# Nanobody substitutions against a Bacteroidales phage tail protein

The target was a phage tail protein from Bacteroidales.

Target sequence: MAKIICNSIEFAFLSEIRLQVLDNVILKTGYDWKKLNVKEKPVYRSEINQADAGPVAEVSVTAVTDSDPDAILKQFSSFPIVLRMKTDKATFYVGSQEYPVITEISDDKIFDNYSFKCKSSV

Starting nanobody, numbered sequentially along the chain: QVQLQESGGGSVQAGGSLKLSCAASGRTSGRIAYGWFRQAPGQDREFVATISWKGYTLYADSVKGRFTISRDNAKNTGYLQMNSLKPEDTAVYYCAAFVYERRGGYKRETYWGQGTQVTVSS

This is the structural model for those sequences.
Amino acid sequence: MAKIICNSIEFAFLSEIRLQVLDNVILKTGYDWKKLNVKEKPVYRSEINQADAGPVAEVSVTAVTDSDPDAILKQFSSFPIVLRMKTDKATFYVGSQEYPVITEISDDKIFDNYSFKCKSSV
Amino acid sequence: QVQLQESGGGSVQAGGSLKLSCAASGRTSGRIAYGWFRQAPGQDREFVATISWKGYTLYADSVKGRFTISRDNAKNTGYLQMNSLKPEDTAVYYCAAFVYERRGGYKRETYWGQGTQVTVSS
Repeated sequence: MAKIICNSIEFAFLSEIRLQVLDNVILKTGYDWKKLNVKEKPVYRSEINQADAGPVAEVSVTAVTDSDPDAILKQFSSFPIVLRMKTDKATFYVGSQEYPVITEISDDKIFDNYSFKCKSSV
Repeated sequence: QVQLQESGGGSVQAGGSLKLSCAASGRTSGRIAYGWFRQAPGQDREFVATISWKGYTLYADSVKGRFTISRDNAKNTGYLQMNSLKPEDTAVYYCAAFVYERRGGYKRETYWGQGTQVTVSS
């Protein structure tokens, strides 16, 4: 199980992606990464599990924002996304066309608690 | 509960235009995202376009530039303007409404219309 505490988290919808290669994600012209304004550092976790087709990593990312009833991921939570995460040392991406990120949000009227989940090749 | 009434389907020659409407009624919170999906015989239902209550839009690549999704908040109605229609656009078109509920935490409900046939002849 790996755990990474990140400085920032951004997202893009799969439909906004032009190309994903060499651990990089390039958006279509006219689209930008959308930032979550987090109250605390977002946390990336991964765990390798055995599956029928061989081992896969199961990834979860958590983030907390102020509650926003108009948050874009509340409006489109069933649409698959990719995350861009940054640490002091690196930028990395979560999710892909093959393994898109699925979003769940728990809104307690004070905070939005985001849970992002996907699988990843090992 | 939300009920959706679709209209505007029909038959048209290739190159023609149609405008679909999706009127939402019943219990609505005012935070409705409208989506259009389509299903040709023997195919899975595919995403066409969506518009959020803040006006954010997403389009499938196959329709971008030809279809325009819009909404009229006063009428609780979503619209899909379909231009430059091709025989490949022939399908049953389904309206979806994604309704955001804040009470007791975040809950997003998805409602479907009964579908309207669009037929594009060469």

All structures and effects on binding were computed, and none has been tested by experiment.

## The CDR2 and CDR3 contacts

K54H+Y56I+R102D was expected to be a much weaker binder than the starting nanobody, and the model could not place it reliably. In CDR2, Lys54 had rested against target Asp70 and Gln75, and Tyr56 against target Ile72 and Phe76. In CDR3, Arg102 had formed a salt bridge with target Asp107. An aspartate there could be repelled, although no single substitution could be blamed.

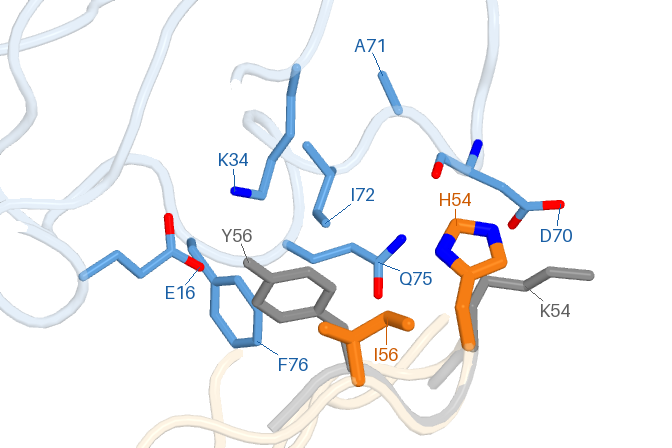
Y56I and K54H laid onto the earlier pose near target Asp70, Ile72, Gln75 and Phe76, with old side chains gray, new ones orange and target residues blue. Only one of the repeated predictions is pictured each time, with dashes for its possible hydrogen bonds; the discussion ignores those that don't recur across predictions.

W53N+Y100N+Y106D was predicted to diminish binding sharply and yielded no dependable complex. Trp53 had hydrogen-bonded to target Asp70, while Tyr100 and Tyr106 had both lain against target Lys74 and bonded to target Asp107. Exchanging three rings for short polar side chains probably removed too much contact surface at once.

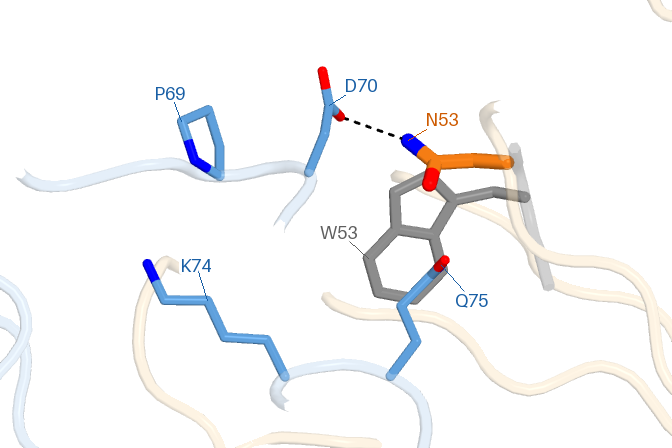
W53N beside target Pro69, Asp70, Lys74 and Gln75.

By the model, L58F+Y106F was far less likely to bind, and its position on the target was uncertain. Leu58 had sat among target Phe13, Glu16, Phe76 and Phe79, a largely aromatic patch where a bulkier ring may not fit. Phe106 also lacked the hydroxyl through which tyrosine can bond to polar neighbors such as target Ser77.

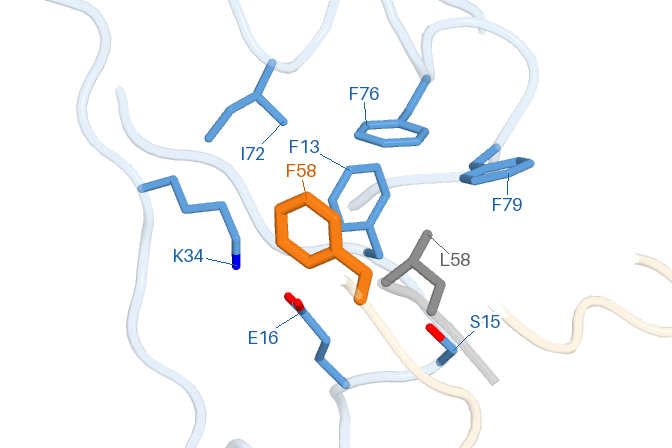
L58F among target Phe13, Glu16, Phe76 and Phe79.

## The rim and the surface around target Lys74 and Gln75

I32Y+Y59W was superior by the score and became the running best. Tyr32 in CDR1 only grazed target Gln75, and Trp59 in CDR2 remained as marginal to target Ser15 as the tyrosine had been. Nearby, Lys54 gained a salt bridge with target Asp70, Arg31 settled against the same aspartate, and Ala33 took up contact with target Gln75 as Ser52 lost it. The benefit may therefore have come indirectly, through a shift in the loops.

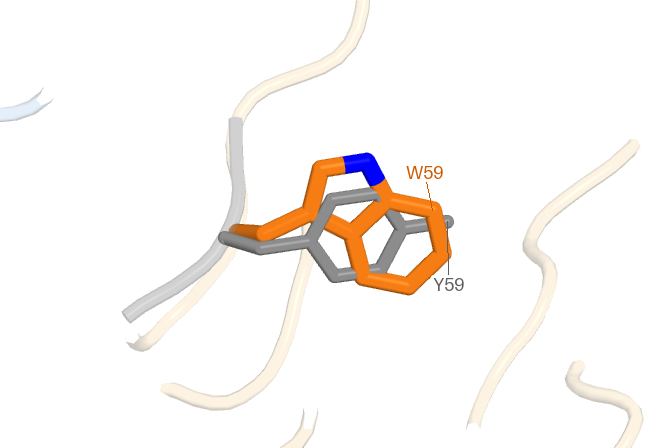
Y59W, with no target residue close enough to be drawn.

S52A+Y100H+R102V left predicted binding about level with the running best, which was retained. Ala52 touched target Phe76 just as serine had. His100 stayed against target Lys74 without the hydrogen bond to target Asp107, and Val102 replaced the salt bridge to that aspartate with simple packing. These CDR3 polar bonds thus seemed dispensable, at least in this combination.

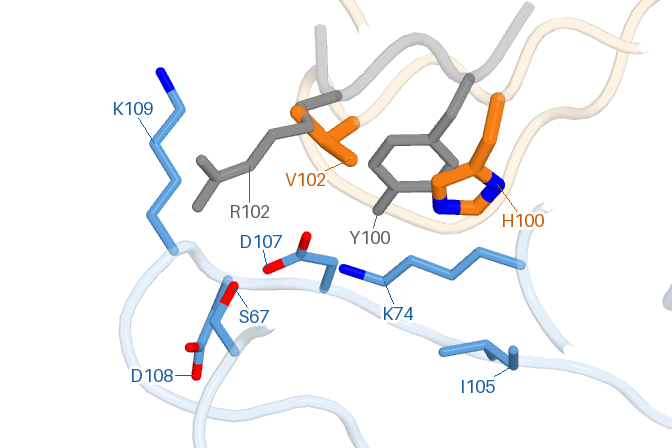
R102V and Y100H near target Ser67, Lys74, Asp107 and Lys109.

A stronger binder was expected from A33G+Y34M+R103D, and all three substitutions were carried forward. Ala33 had pressed against target Gln75 and Phe76, whereas Gly33 formed a backbone hydrogen bond to that glutamine. Phe98 in CDR3 now reached target Phe76, plausibly because removing the methyl group made room. Neither Met34 nor Asp103 held a persistent target contact, and their share of the gain could not be separated.

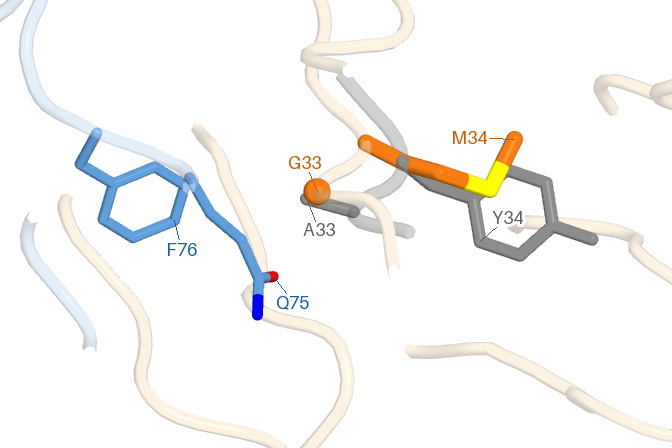
A33G and Y34M near target Gln75 and Phe76.

S52N+Y100R+R108K was far inferior to the new running best by the score, with no credible binding arrangement. Ser52 had abutted target Phe76, where asparagine would add polar bulk. Tyr100 had lain along target Lys74, so an arginine there risked charge repulsion. Lys108 might also have failed to reproduce the hydrogen bond from Arg108 to target Ser77.

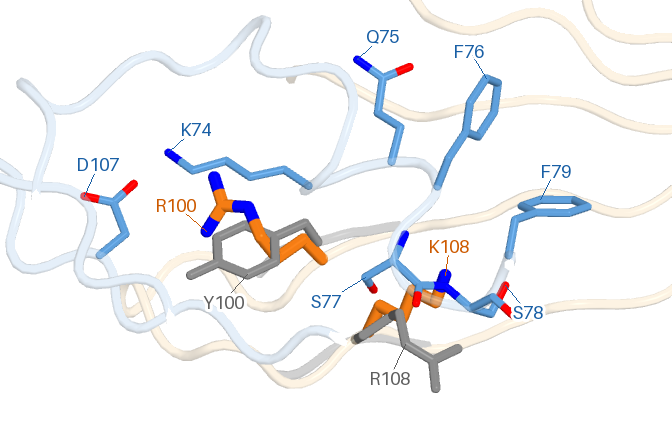
Y100R and R108K laid onto the earlier pose near target Lys74, Ser77 and Asp107.

Y32P+W59Y+E109Y was predicted to diminish binding greatly. The substituted residues had little direct role: Pro32 still skimmed target Gln75, Tyr59 lost the tryptophan's faint contacts, and binder position 109 stayed off the target. However, Gly33 lost its bond to target Gln75, and Phe98 left target Phe76 and Phe79. Proline restricts the backbone and may have distorted CDR1 next to the glycine.

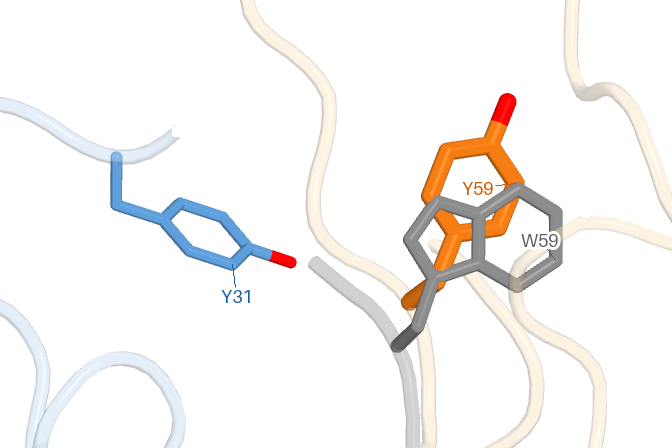
W59Y near target Tyr31.

## The aromatic patch and the strand leading to target Asp107

The model rated Y56F+L58E much less likely to bind and found no trustworthy pose. In the running best, Tyr56 hydrogen-bonded to target Glu16 and Lys34, which a phenylalanine side chain cannot do. Glu58 would bring a negative charge among target Phe13, Phe76 and Phe79, close to the like-charged target Glu16. Either substitution could have accounted for the loss.

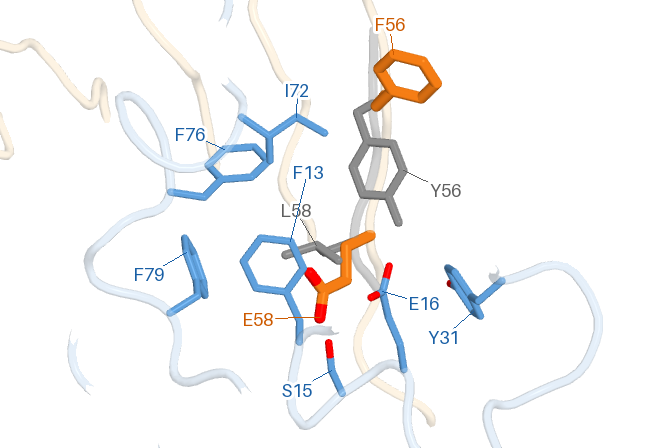
Y56F and L58E laid onto the earlier pose near target Phe13, Glu16, Ile72, Phe76 and Phe79.

Y100F+Y106S was predicted to boost binding and became the running best. Phe100 gave up the tyrosine's hydrogen bonds to the target backbone but lay against target Lys74, Ile105 and Asp107. Ser106 bonded to the backbone of target Asp107, where Tyr106 had contacted target Ser77 and Ile105. Arg108 gained a salt bridge with target Glu104, and Arg102 no longer sat near the like-charged target Lys74. The smaller side chains may together have let CDR3 settle along the strand.

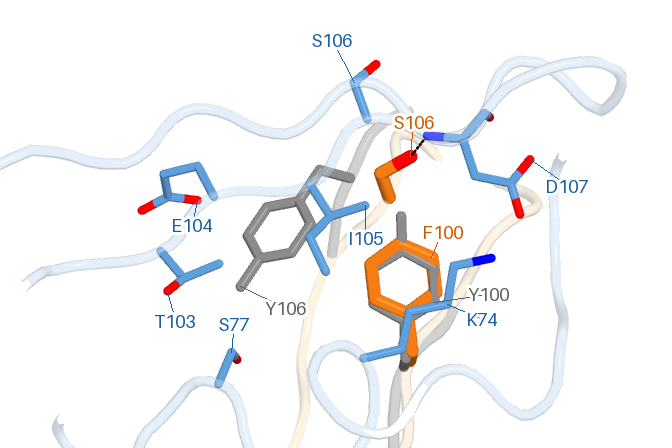
Y100F and Y106S near target Lys74, Ser77, Glu104, Ile105 and Asp107.

I51L+S52N was expected to be a far weaker binder and could not be positioned with confidence. In CDR2, Ile51 had only brushed target Phe76, while Ser52 rested directly on it. Both designs containing Asn52 had now fared badly, whereas one with Ala52 had held level. This suggested room for only a small side chain, although asparagine was never tried alone.

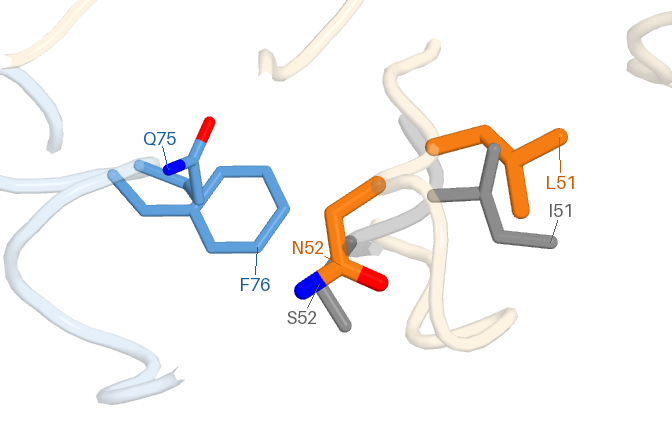
S52N and I51L near target Gln75 and Phe76.

## The polar edge and the contacts beside target Phe76

By the score, F100W+R108L was inferior to the running best. Trp100 kept contact with target Lys74 and Ile105 but not with target Asp107. Leu108 lay against target Gln75, abandoning the arginine's bonds to target Ser77, Thr103 and Glu104. A salt bridge that binder Asp103 made with target Lys109 in the running best also disappeared, consistent with some displacement of CDR3.

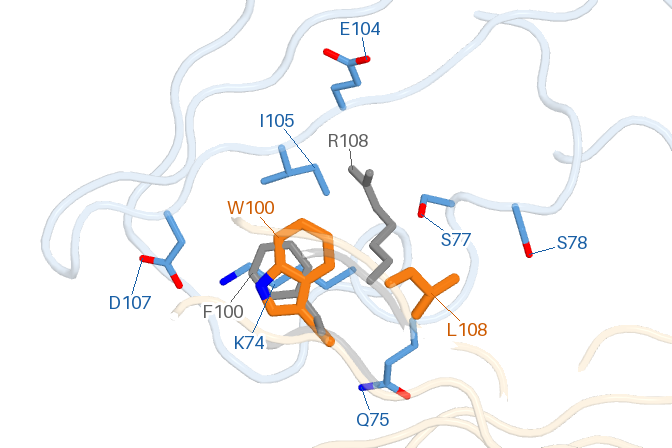
R108L and F100W near target Lys74, Gln75, Ser77, Glu104, Ile105 and Asp107.

K54G+R108T was about as likely to bind as the running best, by the model, and was not adopted. Gly54 lost the lysine's salt bridge with target Asp70. Thr108 lost the bridge to target Glu104 but kept a hydrogen bond to target Ser77 and added one to the backbone of target Lys74. The two bridges may have contributed little, as is common where water competes for charged groups.

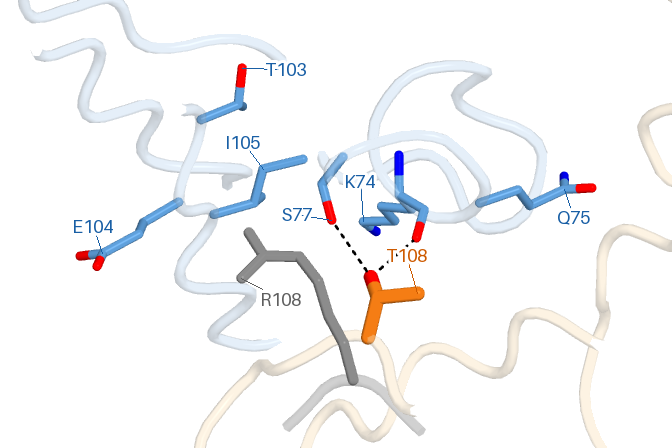
R108T near target Lys74, Ser77, Thr103 and Glu104.

A large drop in binding was predicted for Y32P+L58D, which gave no reliable complex. Tyr32 had scarcely met target Gln75, but Leu58 had filled the patch formed by target Phe13, Glu16, Phe76 and Phe79. Burying an aspartate there would probably be costly, and proline may again have disturbed CDR1.

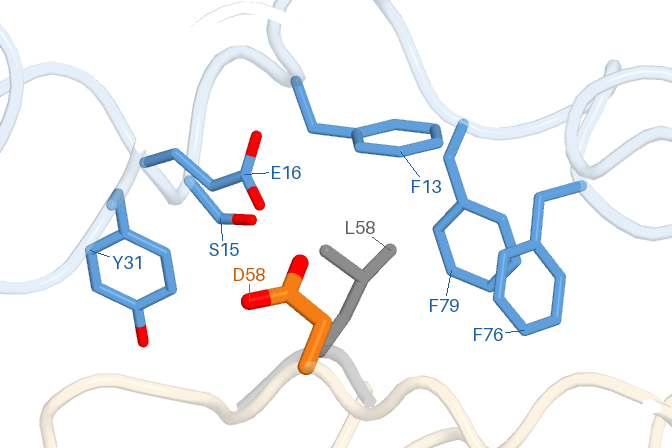
L58D laid onto the earlier pose among target Phe13, Glu16, Phe76 and Phe79.

I51E+R108L made no clear difference by the score, so the running best stood. Glu51 remained at the fringe of target Phe76, and Leu108 again traded the arginine's polar bonds for contact with target Gln75. Because leucine was tolerated here, Trp100 was the likelier cause of the decline with F100W+R108L, unless Glu51 had compensated.

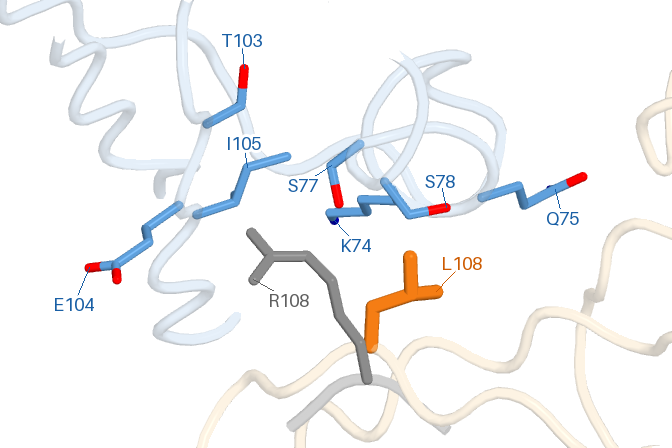
R108L near target Gln75, Ser77, Thr103 and Glu104.

Y32H+G33L was expected to be a much weaker binder than the running best. His32 stayed peripheral to target Gln75. Leu33 packed against target Gln75, Phe76 and Phe79, but the glycine's backbone hydrogen bond was lost, as was the contact of binder Phe98 with both target phenylalanines. The leucine appeared to crowd out a better-placed ring, so its added hydrophobic contact did not help.

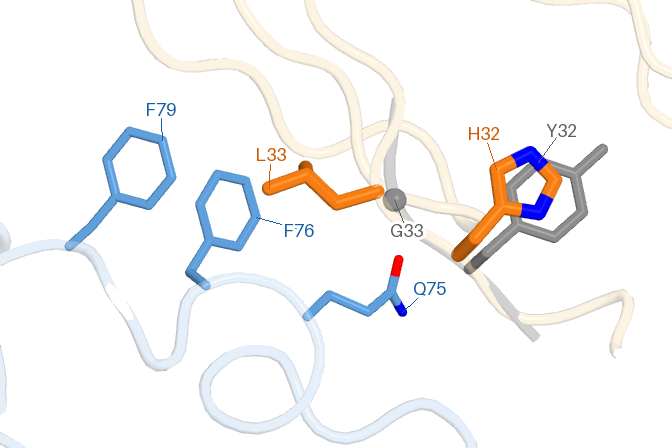
G33L and Y32H near target Gln75, Phe76 and Phe79.

## The whole interface

The best design overall carried I32Y+A33G+Y34M+Y59W+Y100F+R103D+Y106S. It was expected to be a far stronger binder than the starting nanobody, and its interface was modeled with confidence.

Final sequence: QVQLQESGGGSVQAGGSLKLSCAASGRTSGRYGMGWFRQAPGQDREFVATISWKGYTLWADSVKGRFTISRDNAKNTGYLQMNSLKPEDTAVYYCAAFVFERDGGSKRETYWGQGTQVTVSS

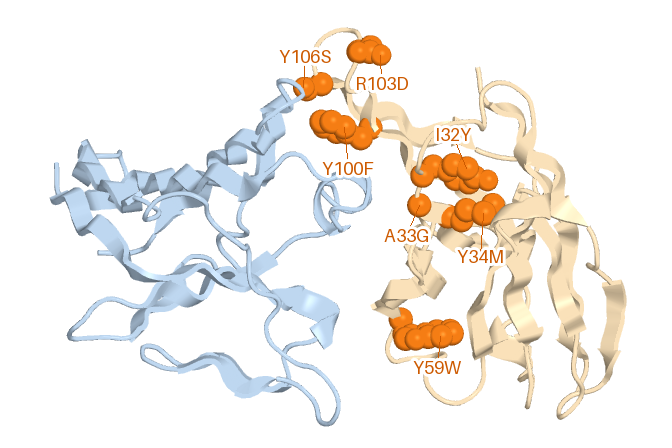
The final complex, with the target pale blue, the binder pale orange and side chains that differ from the start shown as orange spheres.

The predictions favored close, mostly hydrophobic coverage of target Phe76 and Phe79 by binder Phe47, Thr50, Leu58 and Phe98, with Tyr56 supplying hydrogen bonds at the border. They also favored small residues beside target Gln75 and Phe76: glycine at binder position 33, and serine or alanine at 52. Along the target strand, the preferred CDR3 pair was Phe100 for packing and Ser106 for a hydrogen bond to the backbone. Tyr32 and Trp59 were worth keeping despite their slight contacts, while binder positions 54, 102 and 108 each lost a salt bridge in some design without a clear predicted cost.

The predictions disfavored designs with an acidic or aromatic residue at binder position 58, leucine at 33, asparagine at 52, proline at 32, or tryptophan or arginine at 100. Each of these was tried alongside other substitutions, so the individual preferences remain inferences.